A helical minibinder against a DUF1877 domain-containing protein from Aeromicrobium

The chemical problem at this site is to cover exposed aromatic and aliphatic side chains while accommodating the acidic and polar groups among them. The target is a DUF1877 domain-containing protein from Aeromicrobium, possibly a single domain of it, and the binder has 94 residues. All structures here are models, and every gain, loss or tie is estimated by computation, not measured.

Target sequence: MGLRYYAYQVEPHFIGLARHDPSFFVSAESPAGGDGRSGGAIVDLDKRRRQLHRLTTDGAEPRPSSRLFEGDVRHCGDDASRVPCIRVLEPDEVSRIAADLVLLGERDVRSMFRSEEVASVAEFLIRVQHFAVDAARAGNGIIYLIG

Starting binder: IREEFRQVIQDAKDLLREFLRLPTTEENVQEANRRRRRLKHRFLRILKRGQASMPDEELMDAFIRFAAVMKKLIREIRRRAREVRRRQRRRNGN

Here is the predicted structure of the unmutated complex.
Amino acid sequence: MGLRYYAYQVEPHFIGLARHDPSFFVSAESPAGGDGRSGGAIVDLDKRRRQLHRLTTDGAEPRPSSRLFEGDVRHCGDDASRVPCIRVLEPDEVSRIAADLVLLGERDVRSMFRSEEVASVAEFLIRVQHFAVDAARAGNGIIYLIG
Amino acid sequence: IREEFRQVIQDAKDLLREFLRLPTTEENVQEANRRRRRLKHRFLRILKRGQASMPDEELMDAFIRFAAVMKKLIREIRRRAREVRRRQRRRNGN
């Protein structure tokens, strides 16, 4: 029953439409078996997104990469209901996010998290780094959902 | 391309109409969801090709029309999926 974090790449052709109707472009059903592998998506527990949000906002100013981890389900609706939080990030911002994320590493994770958490947080950081770099290289935007 | 938009929008309307007339079963919900996904993918391929040859206003109009039908379909699929789950809970003694 816990919240999940979903992130997908959006081709530049669709960015305007994604801003107009974000829910149309969010897919929990990646084309399973369409290409034989799940490429270019992040699906995980929301607590892992929150850990990276903490990592990217630890300093005096939020890092550019914090934009990939922002959001709160409460800001999108009433306390008693789950209203998804959806965000669209344009290709230029994705480039800045990817460039920033690759500056972070396991040392940064160790400085912020308990030793038993480090491996898990670092693993997720690496997955999100690869995702963001792939999106930036493709010139794509990102749409993400908390819900 | 305009004819392809018209046809995929009509196919979405036909799917919704057909689905509404079917009994609520796990099989019918799953099949409707598969057909919905295929229509979405087909629409997006037409849209990508249309960006090279059609005004943005026409593309947005086609998108709005298709999305409206798909929202109705998704809502009905979700409603019936919840009903299927309730029936399964009752059979399982919940």

The site comprises the target's helical residues H13, F14, L17, H20, F24, F25, S27, A28 and E29, with loop residues E11, D21 and S30 to G33. The binder meets it with helix 2 (R36 to Q51 at the starting interface) and helix 3 (M60 to F66). Each round alters the best design so far, initially the starting binder, and is compared with it.

Round 1 makes the replacement F63K in helix 3, which is expected to reduce affinity sharply. The binder's F63 lies against the target's L17, H20, D21, F24 and F25, whereas the lysine variant cannot be placed reliably. A flexible, charged chain is probably a poor substitute for a ring on this largely nonpolar patch.

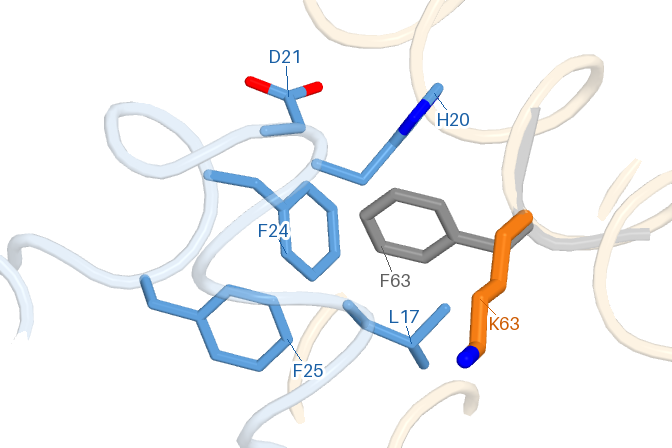
F63K overlaid on the earlier pose near target L17, H20, D21, F24 and F25, with the old side chain gray, the new one orange and target residues blue. These views use one predicted model apiece and draw its polar contacts as dashes; the text follows the consensus of the predictions, so the two can differ.

Round 2 tries K48A in helix 2, and the variant scores below the starting binder. The lysine forms a salt bridge with the target's E11 and rests against H13. Alanine only grazes H13, so the loss of both charge and reach is the likely cost.

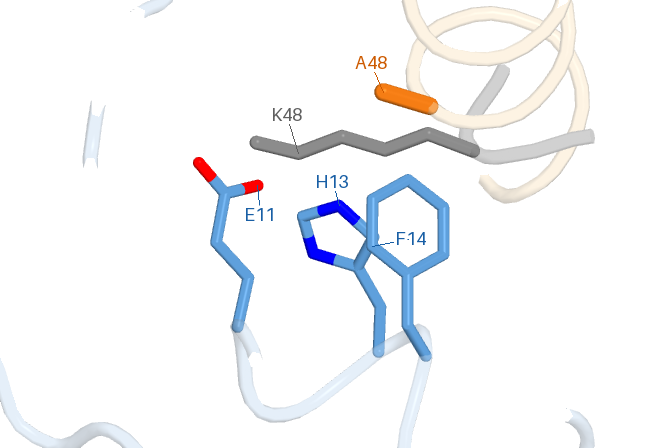
K48A beside target E11, H13 and F14.

Round 3 combines K40I and K48I in helix 2, giving what is expected to be a much weaker binder. K40 lies on the target's F24 and hydrogen-bonds to its backbone, while K48 pairs with E11. Isoleucine can make neither polar interaction, but no dependable pose emerges and the two effects cannot be separated.

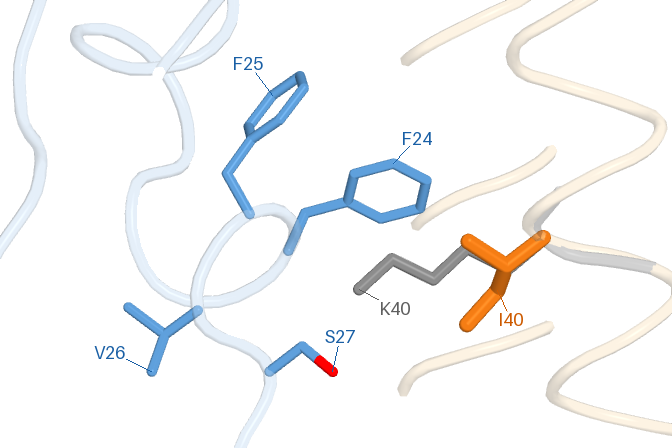
K40I overlaid on the earlier pose near target F24, F25, V26 and S27.

In round 4, H41R in helix 2 scores about level with the starting binder. Neither histidine nor arginine keeps steady contact with the target, which fits the lack of change.

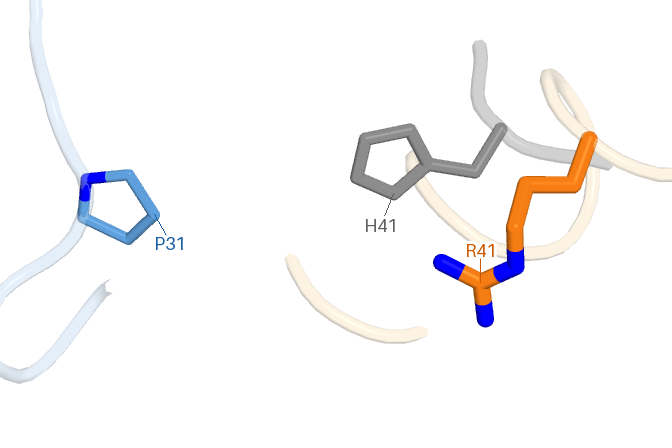
H41R near target P31.

Round 5 pairs K40W in helix 2 with A67Q in helix 3, and is expected to enhance affinity. Where lysine engaged the target's F24, tryptophan spreads over F24, F25, A28 and E29 and hydrogen-bonds to E29. A67 scarcely reached D21 and F24, but glutamine hydrogen-bonds to the first and lies against the second. Both new side chains offer a packing surface together with a hydrogen-bond donor, which plausibly suits aromatic residues bordered by acids, although neither can be credited alone.

The pose also shifts. The binder's R36 trades its salt bridge with E29 for contact with A28 and hydrogen bonds to the backbone of A28 and S30, while binder residues L47 and M60 lose touch with the target's L17. This variant becomes the best design so far, and both replacements are carried forward.

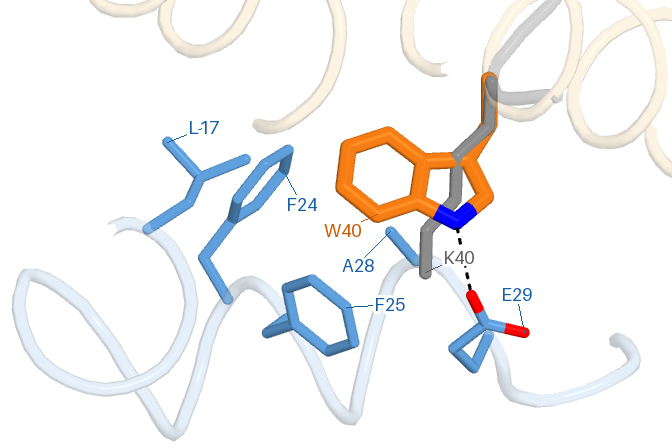
K40W among target L17, F24, F25, A28 and E29, with the old binder overlaid on the new pose.

Round 6 introduces K71Q in helix 3, which is far inferior by the score. In the current pose, K71 forms a salt bridge with the target's D21 and leans on F24. The glutamine variant has no trustworthy placement, suggesting that a neutral amide cannot stand in for the positive charge.

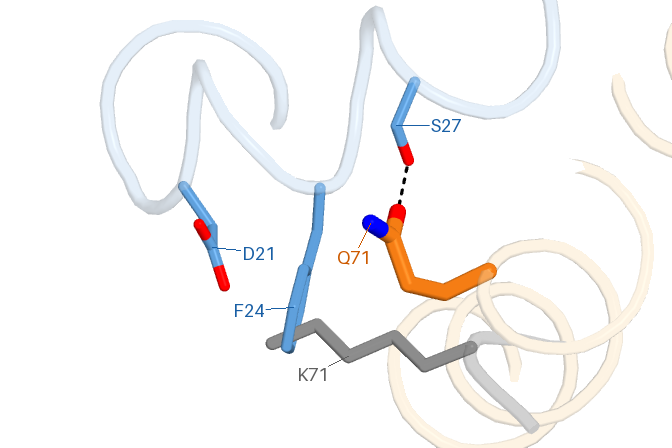
K71Q beside target D21, F24 and S27.

With R37Q in helix 2, round 7 is expected to leave affinity essentially unchanged. Arginine only brushes the target from A28 to P31, whereas glutamine settles against P31. The binder's L47 also regains L17 and Q67 packs against D21, but these additions bring no clear advantage and the replacement is not kept.

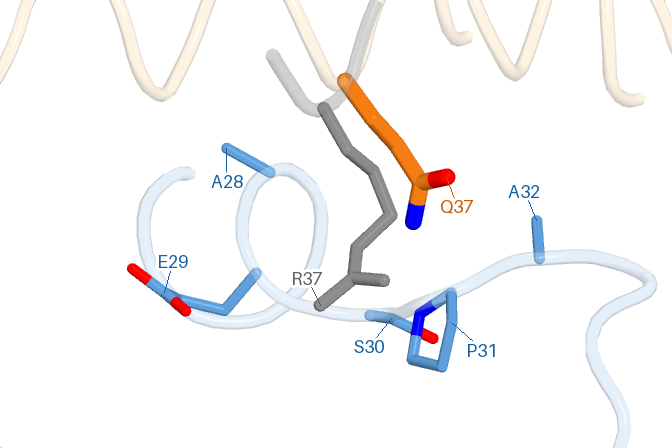
R37Q beside target A28, E29, S30, P31 and A32.

Round 8 tests F63L in helix 3, and it scores far below the best design so far. The phenylalanine now covers the target's L17 and F24, and with leucine the binding mode becomes uncertain. Taken with F63K, this suggests that the position needs the size or flat face of the ring, and that being hydrophobic is not enough.

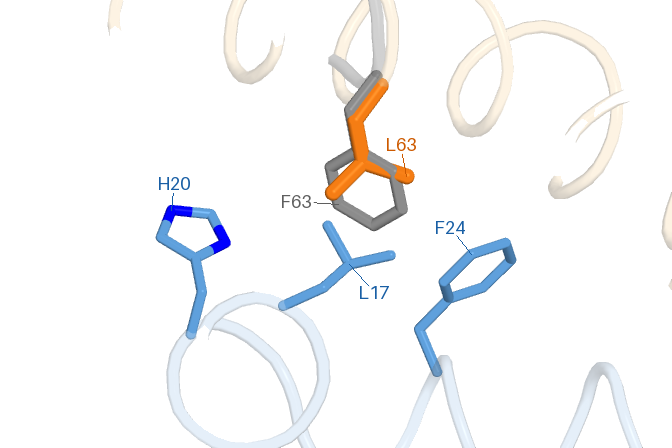
F63L overlaid on the earlier pose near target L17, H20 and F24.

Round 9 joins W40F in helix 2 to R85K in helix 3, and the pair is expected to reduce affinity greatly. Phenylalanine is smaller than tryptophan and lacks the ring NH that can bond to the target's E29. R85 has no lasting target contact, so W40F is the likelier cause, but it is not isolated and the variant yields no reliable pose.

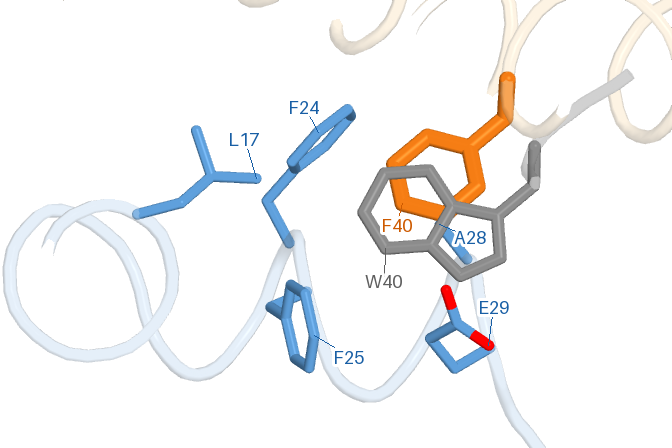
W40F among target L17, F24, F25, A28 and E29.

In round 10, K48L in helix 2 with F63L in helix 3 is far inferior by the score. The replacements remove the lysine that pairs with the target's E11 and lies on H13 and F14, along with the ring covering L17 and F24. The complex cannot be modelled with confidence, and since F63L does this alone, little is learned about K48L.

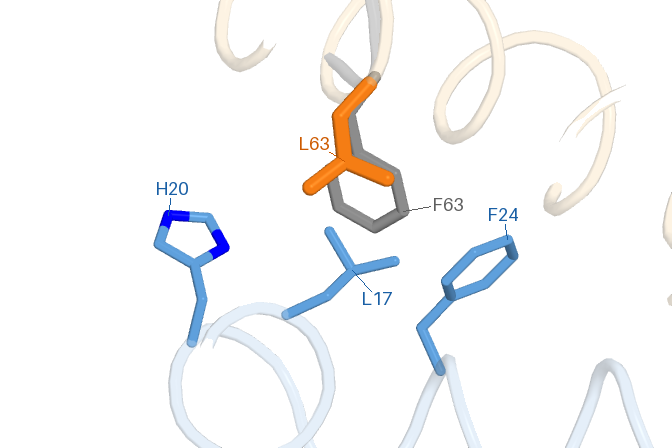
F63L, from the double replacement, overlaid on the earlier pose near target L17, H20 and F24.

Round 11 brings R36N in helix 2 and R78Y in helix 3, for what is expected to be a far weaker binder. R36 hydrogen-bonds to the target backbone at A28 and S30, while R78 only skims S27. Asparagine may be too short to reach that backbone, or tyrosine may fit poorly; with no settled pose, the cause stays open.

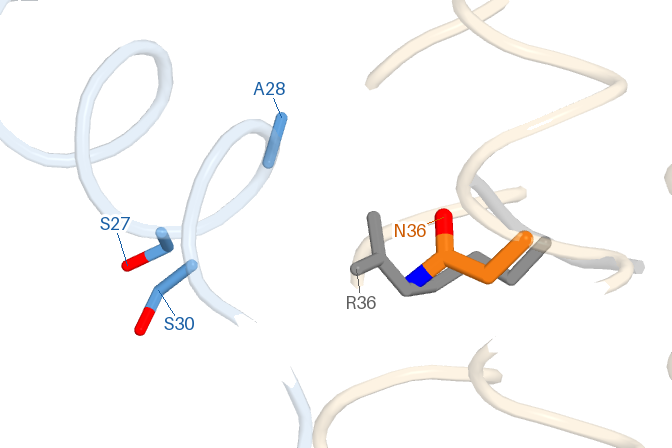
R36N overlaid on the earlier pose near target S27, A28 and S30.

Round 12 makes L44K in helix 2 and scores on a par with the best design so far. Lysine preserves the leucine's contact with the target's F14 and adds a salt bridge to E29. Elsewhere, the binder's L47 regains L17 and R36 stops packing on A28. The new ion pair may only offset the cost of stripping water from its charges, and leucine stays.

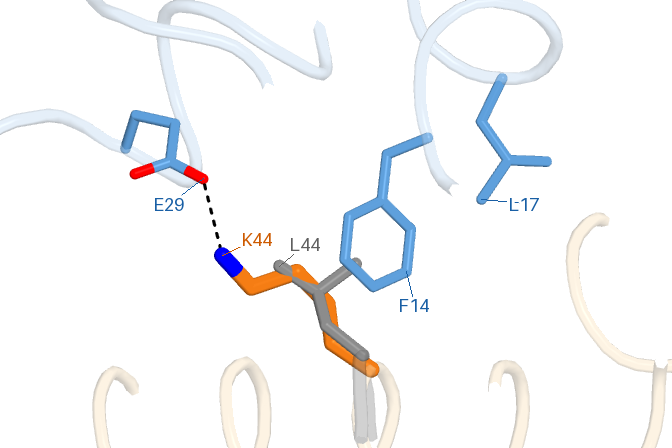
L44K beside target F14, L17 and E29.

Round 13 combines R37W in helix 2 with R85H in helix 3, which is expected to reduce affinity markedly. R37 makes only glancing contact from target A28 to P31 and R85 makes no steady contact, yet the variant has no convincing pose. The old contacts do not explain this, though a bulky tryptophan could crowd the target's loop.

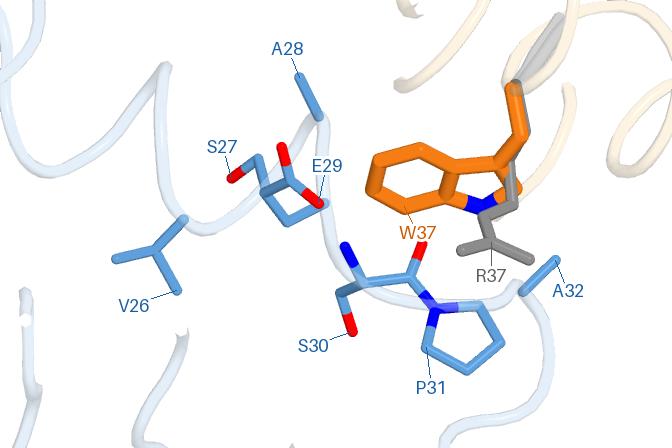
R37W overlaid on the earlier pose near target residues V26 to A32.

In round 14, Q51W in helix 2 and F63P in helix 3 together score far below the best design so far. Q51 rests on the target's H13 and hydrogen-bonds to its backbone, an arrangement tryptophan may not reproduce. Proline removes the ring over L17 and F24 and tends to disrupt helices. Either could account for the lack of a well-defined pose.

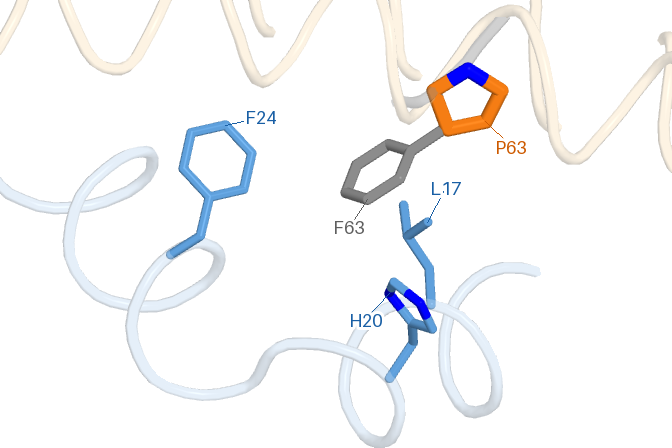
F63P overlaid on the earlier pose near target L17, H20 and F24.

Round 15 applies L44Y and K48N, both in helix 2, and is expected to give a much weaker binder. Tyrosine adds bulk where leucine meets the target's F14, and asparagine gives up the charge that pairs with E11. No reliable pose is found. The result agrees with the cost of K48A, but leaves the tyrosine's share unknown.

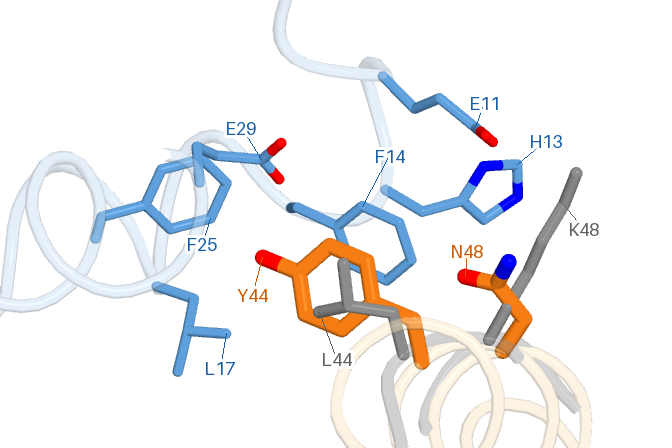
K48N and L44Y overlaid on the earlier pose near target E11, H13, F14, L17, F25 and E29.

Round 16 introduces L47Y in helix 2, which is superior by the score. Leucine touches only the target's F14, whereas tyrosine spans F14 and L17. The larger ring probably covers more of this nonpolar surface, restoring a contact lost in round 5. The replacement is kept.

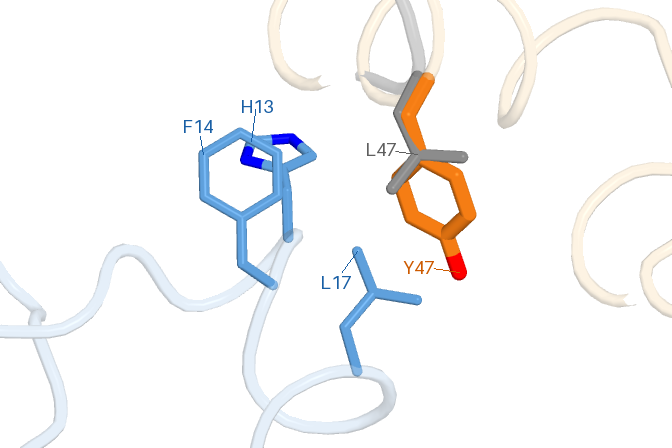
L47Y beside target H13, F14 and L17.

The best design overall carries K40W, L47Y and A67Q. It has a confidently modelled interface and is expected to be a much stronger binder than the starting design.

Final binder: IREEFRQVIQDAKDLLREFLRLPTTEENVQEANRRRRRLWHRFLRIYKRGQASMPDEELMDAFIRFQAVMKKLIREIRRRAREVRRRQRRRNGN

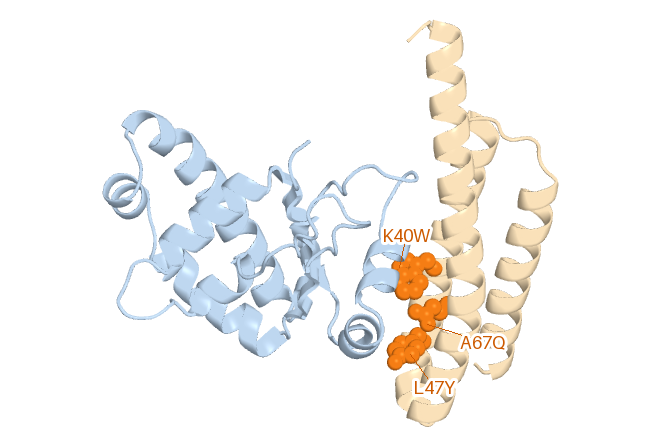
The whole final complex, with the target pale blue, the binder pale orange and side chains that differ from the start shown as orange spheres.

For this target, the predictions favor aromatic side chains over the nonpolar center of the site: binder F63 on the target's L17, H20 and F24, Y47 across F14 and L17, and W40 over F24, F25, A28 and E29. They favor lysines at binder positions 48 and 71 opposite the target's E11 and D21, and glutamine at 67 bonding to D21, although Q67 and W40 were introduced only as a pair. Binder R36 and Q51 add hydrogen bonds to the target backbone, with less certain individual value.

Binder positions 37, 41 and 44 accept glutamine, arginine and lysine respectively, with no predicted benefit. The clearest changes to avoid are replacing the ring at 63 with an aliphatic or charged chain and removing the positive charge at 48 or 71.